# Nanobody design against the Holliday junction resolvase RecU

Target, RecU from Eubacteriales: MSNKSTGTAFEREFSQMLSDNGFWAHCLSDNRNGQPFDVIAARNGATYVFDCKDCQGDAFLLSRIEENQHNAMTLWSMTGNKQGLFVVRIQETVIIVPHRMLTIMKENGSKQVRYKELLRCGRTFNQWMEHQNKLDKQVTQCR

Starting nanobody, numbered sequentially along the chain: EVQLVESGGGLVQAGGSLRLSCVASGIDVEDYMMAWYRQPPGNERDWVATIFLGYTAYADSVKGRFTVSRDNAKNTLYLQMNSLEPEDTATYYCWDDDPRIWGQGTLVTVSS

Folding the sequences together gives this model.
């Protein structure tokens, strides 16, 4: 089985994790060579786009952020939506990191981000869901 | 609505220190990627520092001299500026990267 099939499996797993937590989630499929994001999801008036990276070892290479992915995330952020997110599975942990954070690290001269550093600049899936639930309370209270 | 209000700017001698503050309302600073930018007279805005969760990053020109921090109880972002140089003269802006909002700015002038 190709490495492409493995990456597709993680994208579907992540999409299901979101759906299990009350998101409308859709895995972009079939046109893999040209698609700008892997998953799009929405909940409570907010829409998010995700790019999924399944990593071996303890480091995420920043070169894995391809130019088309960077450009798509940049354009997405300019629409007034919340910035795009990279979903990194590393050391059996799913960590969600804002695109802008990774861009800053790359511009600051980093070539890779190790597992322990990812934990400091991103949220695990459970932490991200806790943050989403906090946002839901804030929207309800402000209405 | 989200508002960011900077303060703490002023005139300082080279080698001196200042601490800038950015008071936020409408969001909790602990939950968002927050940054400082600066705009020297007649120039574009330049990135200075970013804080998100447990991570901080700095532009090369300020590394080792400036420290970004926050006080979550006061919902306030800080920039401690030490060993100031005339090239640090600029209007400093607080920035919330989500939803991409600027504060009004605070002027720092470093005299030789």

All structures and effects described here come from computation, not from experiment.

## D97->Q

In the binder's CDR3, D97 hydrogen-bonds to target Q83 and forms a salt bridge with target R100. Modeled with D97->Q, the nanobody appears to bind far more weakly. Glutamine only grazes Q83, the bridge disappears, and neighboring binder D98 loses its hold on target K82. This basic patch probably prefers a short, acidic side chain.

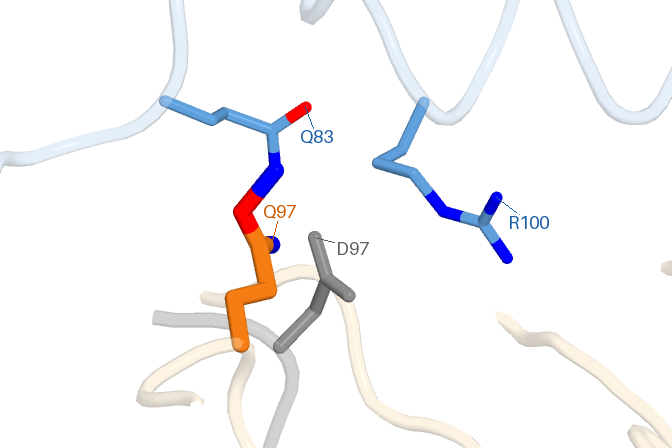
D97->Q near target Q83 and R100, with the old side chain gray, the new one orange and target residues blue. Here and below, any dashes link polar atoms that lie close in one sampled model; the text counts only contacts that most of the models share.

## Y55->M

CDR2 residue Y55 rests against target M101, M105, E117 and C121, and shares a backbone hydrogen bond with R120. Relative to the baseline, Y55->M seems to leave complex formation about the same, and it is not kept. Methionine packs against target R120 and C121. Binder Y32 gains contact with target L135, while binder Y37 loses its hydrogen bond to target R100. The gains may offset the losses.

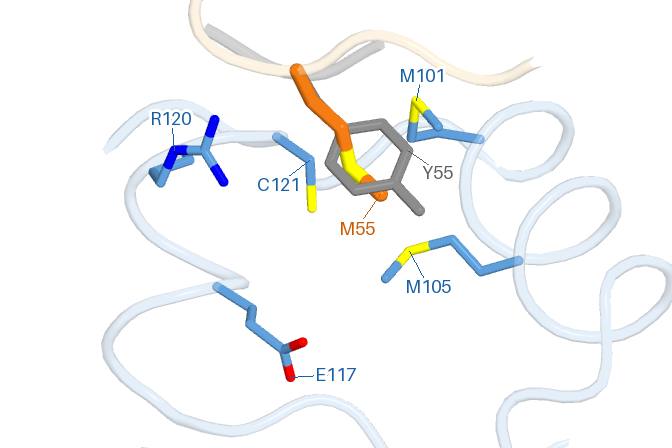
Y55->M with target M101, M105, E117, R120 and C121.

## E30->R

E30, in CDR1, forms a salt bridge with K134 on a target helix. The E30->R replacement severely compromises predicted affinity. Arginine finds no stable partner, binder D28 also loses its bridge to K134, and binder D98 no longer packs against target K82. A positive charge likely disrupts the acidic cluster facing K134.

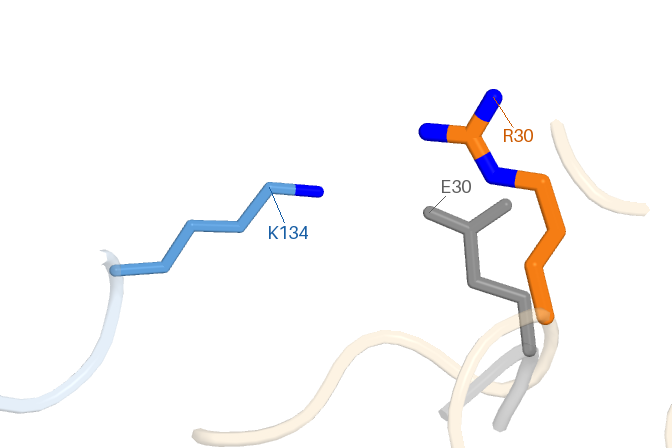
E30->R beside target K134.

## G54->Q

The backbone of CDR2 residue G54 hydrogen-bonds to target R120, including a main-chain pairing. The variant with G54->Q should bind much less avidly than the baseline. The nanobody shifts on the target, and glutamine makes no lasting contact. Losing the R120 anchor may account for the drop, though the contacts do not show why glutamine dislodges it.

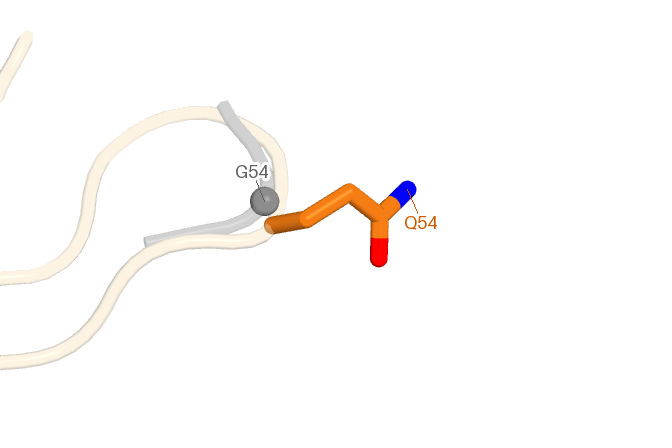
G54->Q, with the previous binder superimposed on the new pose and no target residue near enough to draw.

## T50->S

T50 in CDR2 packs against I104 on a target helix. In the model, T50->S appears to impair binding. Serine hardly reaches I104, probably because it lacks threonine's methyl group. Elsewhere, binder D97 gains packing against target Q83, while binder D98 loses its packing against target K82.

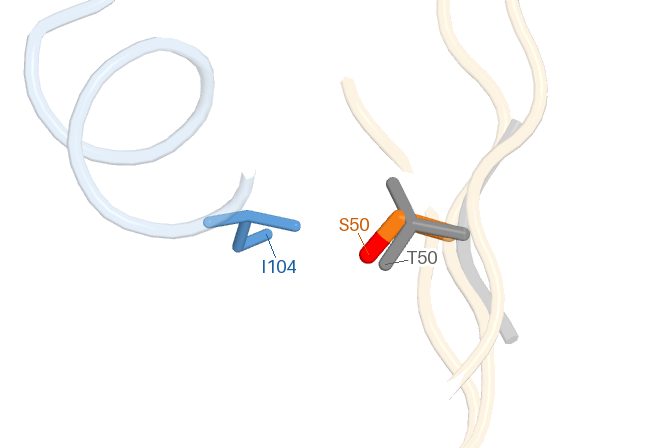
T50->S beside target I104.

## L53->H

CDR2 residue L53 lies against the target loop at G122 and R123. Compared with the baseline, L53->H seems to strongly disfavor complex formation. Histidine merely brushes target R120, G122 and R123. Its flat, polar ring may fit this surface less well than leucine's branched hydrocarbon.

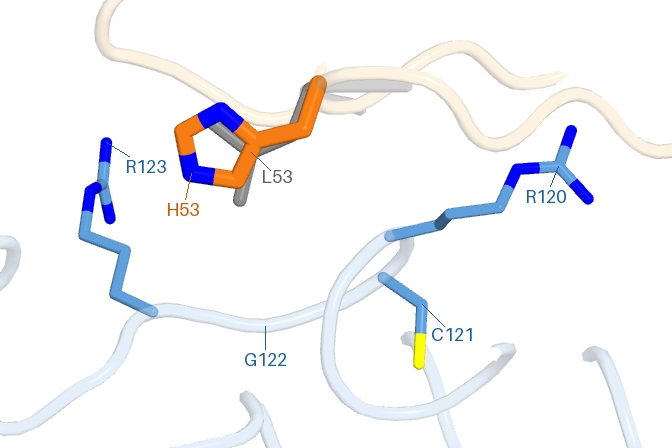
L53->H with target R120, C121, G122 and R123.

## M33->Q

M33 in CDR1 packs against target P98, R100 and M101. The M33->Q replacement lowers predicted affinity. Glutamine keeps R100 and M101 but loses P98. The two side chains are similar in length, so the likely problem is a polar amide on a largely nonpolar patch.

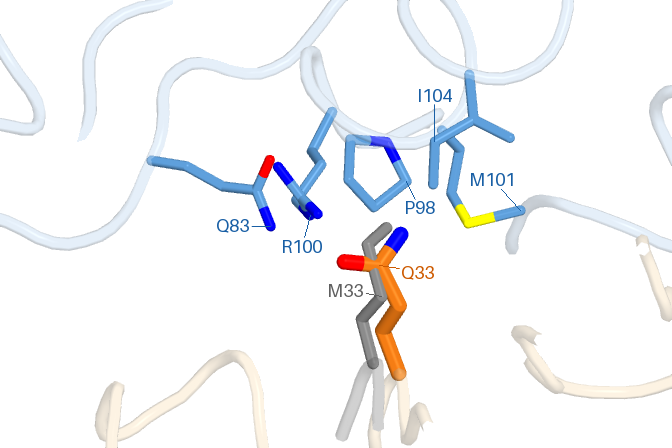
M33->Q with target Q83, P98, R100, M101 and I104.

## R100->K

The binder's own R100, in CDR3, makes only glancing contact with target S77. With R100->K, the nanobody should bind more avidly, and this variant becomes the baseline. Lysine packs against S77 and hydrogen-bonds both to it and to the backbone of target N81. The charge is unchanged, so the gain probably comes from a compact amino group fitting where the broad guanidinium does not.

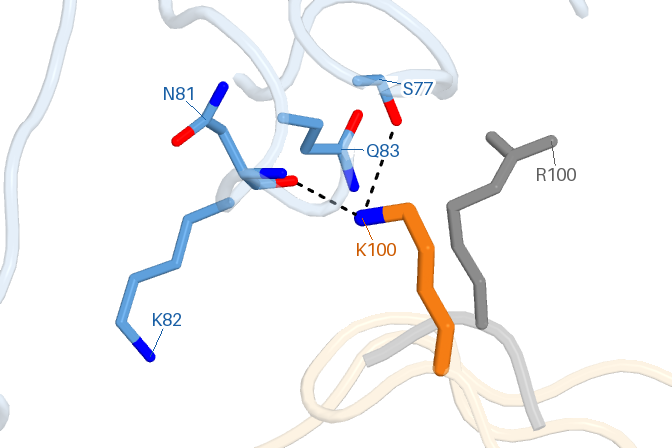
Binder R100->K with target S77, N81, K82 and Q83.

## G54->F

In the new baseline, binder G54 still holds target R120 through backbone hydrogen bonds. The modeled G54->F replacement appears to leave binding essentially unaffected, so glycine stays. Phenylalanine preserves those bonds and adds packing against R120. Taken with the glutamine variant, this suggests that keeping the backbone pairing matters more than having a small residue.

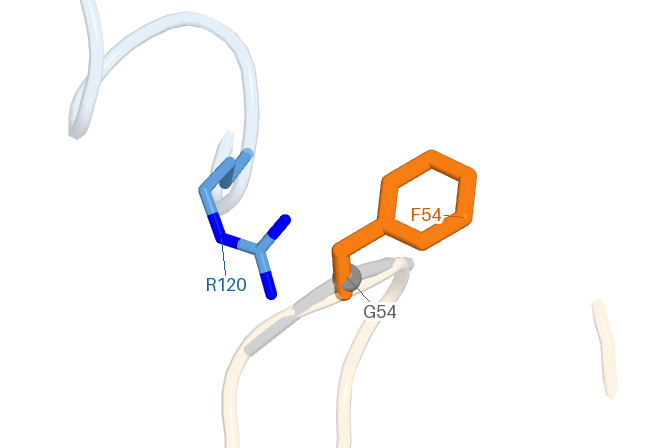
G54->F beside target R120.

## Y32->N

CDR1 residue Y32 leans on target H131. Relative to the baseline, Y32->N seems to make little difference to complex formation, and it is not adopted. Asparagine has no persistent target contact, which suggests that the tyrosine's packing contributes little.

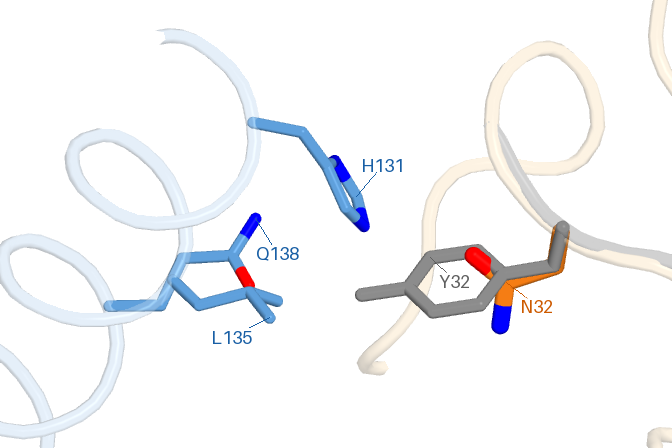
Y32->N with target H131, L135 and Q138.

## F52->L

F52 in CDR2 spans target P98, M101, C121 and R123. The F52->L replacement sharply reduces predicted affinity. Leucine retains P98 and M101 but loses C121 and R123. Binder M33 also loses target P98, although binder Y55 regains its backbone bond with target R120. The aromatic ring probably bridges a surface too wide for leucine.

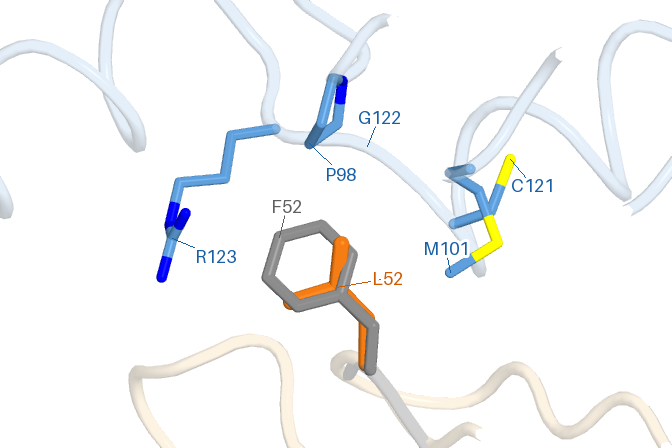
F52->L with target P98, M101, C121, G122 and R123.

## Y55->W

Binder Y55 now packs against target M101, M105 and C121. The variant carrying Y55->W should bind more avidly than the baseline and takes its place, with K100 retained. Tryptophan keeps these contacts and adds target I104. Meanwhile, binder T50 loses I104, and binder F52 loses M101 and C121. The larger ring seems to take over this hydrophobic patch, covering it better than tyrosine or methionine.

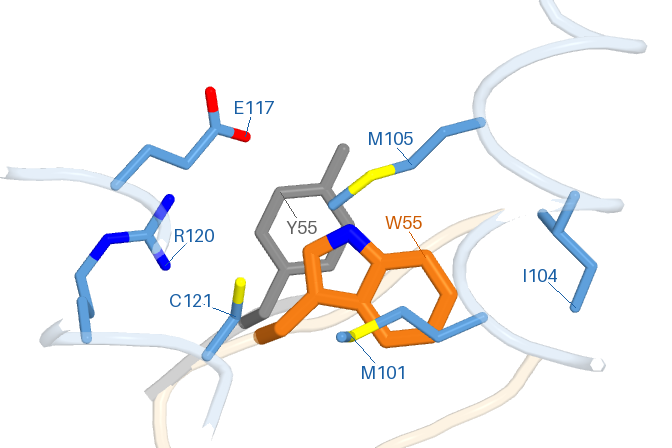
Y55->W with target M101, I104, M105, E117, R120 and C121.

## L53->P

In this baseline, binder L53 packs against target G122. When modeled, L53->P appears to impair binding severely. No reliable bound arrangement emerges, so there are no new contacts to interpret. Proline may distort CDR2 next to the R120 pairing and, like histidine, may fail to reproduce leucine's packing.

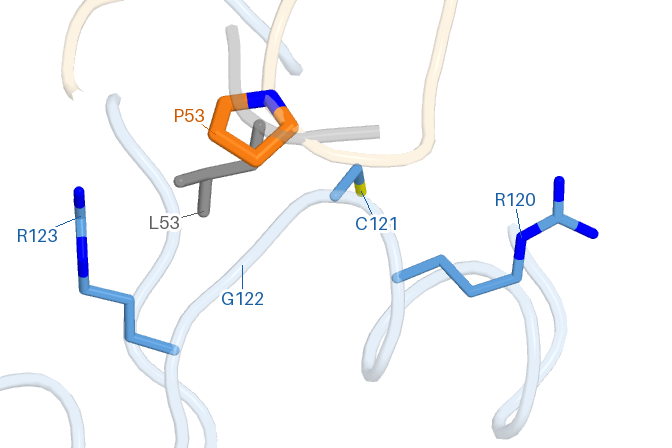
L53->P with target R120, C121, G122 and R123.

## D31->R

D31 in CDR1 forms a salt bridge with target K134, packs against H131 and makes a backbone hydrogen bond to R123. Against the baseline, D31->R seems highly unfavorable for complex formation. The model cannot place this variant with confidence. As at binder position 30, charge reversal is the likely cause, here putting arginine near both K134 and R123.

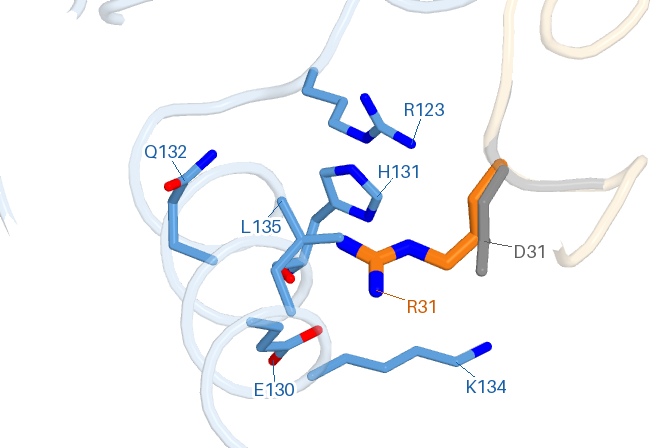
D31->R, superimposed on the earlier design's pose, with target R123, E130, H131, Q132, K134 and L135.

## D97->A

Binder D97 now hydrogen-bonds to target Q83, without its earlier salt bridge. The D97->A replacement greatly compromises predicted affinity. Its placement on the target is uncertain, and alanine's side chain cannot form that hydrogen bond. Since glutamine also fares badly, aspartate's short reach and charge may both matter.

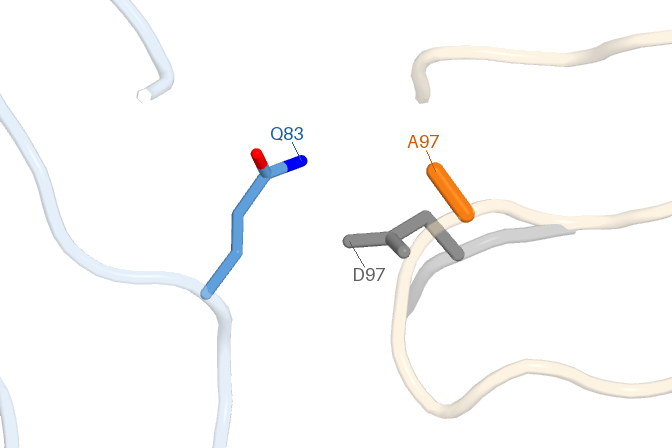
D97->A, superimposed on the earlier design's pose, with target Q83.

## The resulting design

The best design carries Y55->W/R100->K. It is predicted to bind better than the starting nanobody, with a confidently modeled interface.

Final sequence: EVQLVESGGGLVQAGGSLRLSCVASGIDVEDYMMAWYRQPPGNERDWVATIFLGWTAYADSVKGRFTVSRDNAKNTLYLQMNSLEPEDTATYYCWDDDPKIWGQGTLVTVSS

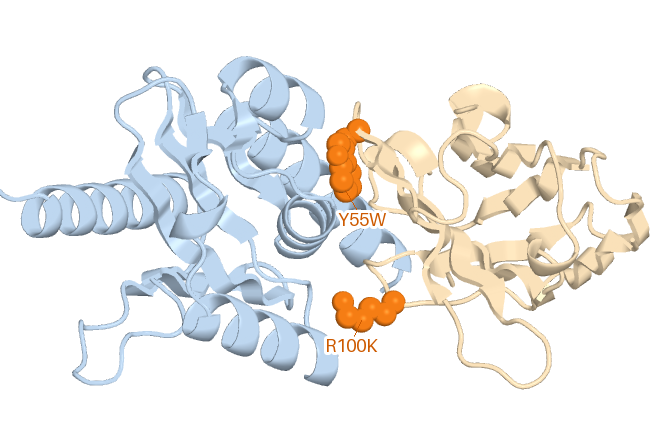
The final complex, with the target pale blue, the binder pale orange and the side chains that differ from the start as orange spheres.

## What RecU wants from a binder

The predictions favor hydrophobic coverage of target P98, M101, I104, M105 and C121. Binder W55 and M33 supply much of it, with framework W47 on I104 and aromatic F52 reaching from P98 to R123. Leucine is preferred at binder position 53, against target G122. The backbone at binder position 54 should stay paired with target R120, which glycine and phenylalanine both allow.

Around this core, the models favor acidic binder residues facing the target's lysines: D28 and D31 at K134, and D98 at K82. Binder D97 suits target Q83, and lysine at binder position 100 reaches target S77 and N81 better than arginine does. Binder Y32 appears dispensable.

The replacements predicted to weaken binding, and so to avoid, are arginine at binder positions 30 or 31, glutamine at 33 or 54, serine at 50, leucine at 52, histidine or proline at 53, and glutamine or alanine at 97.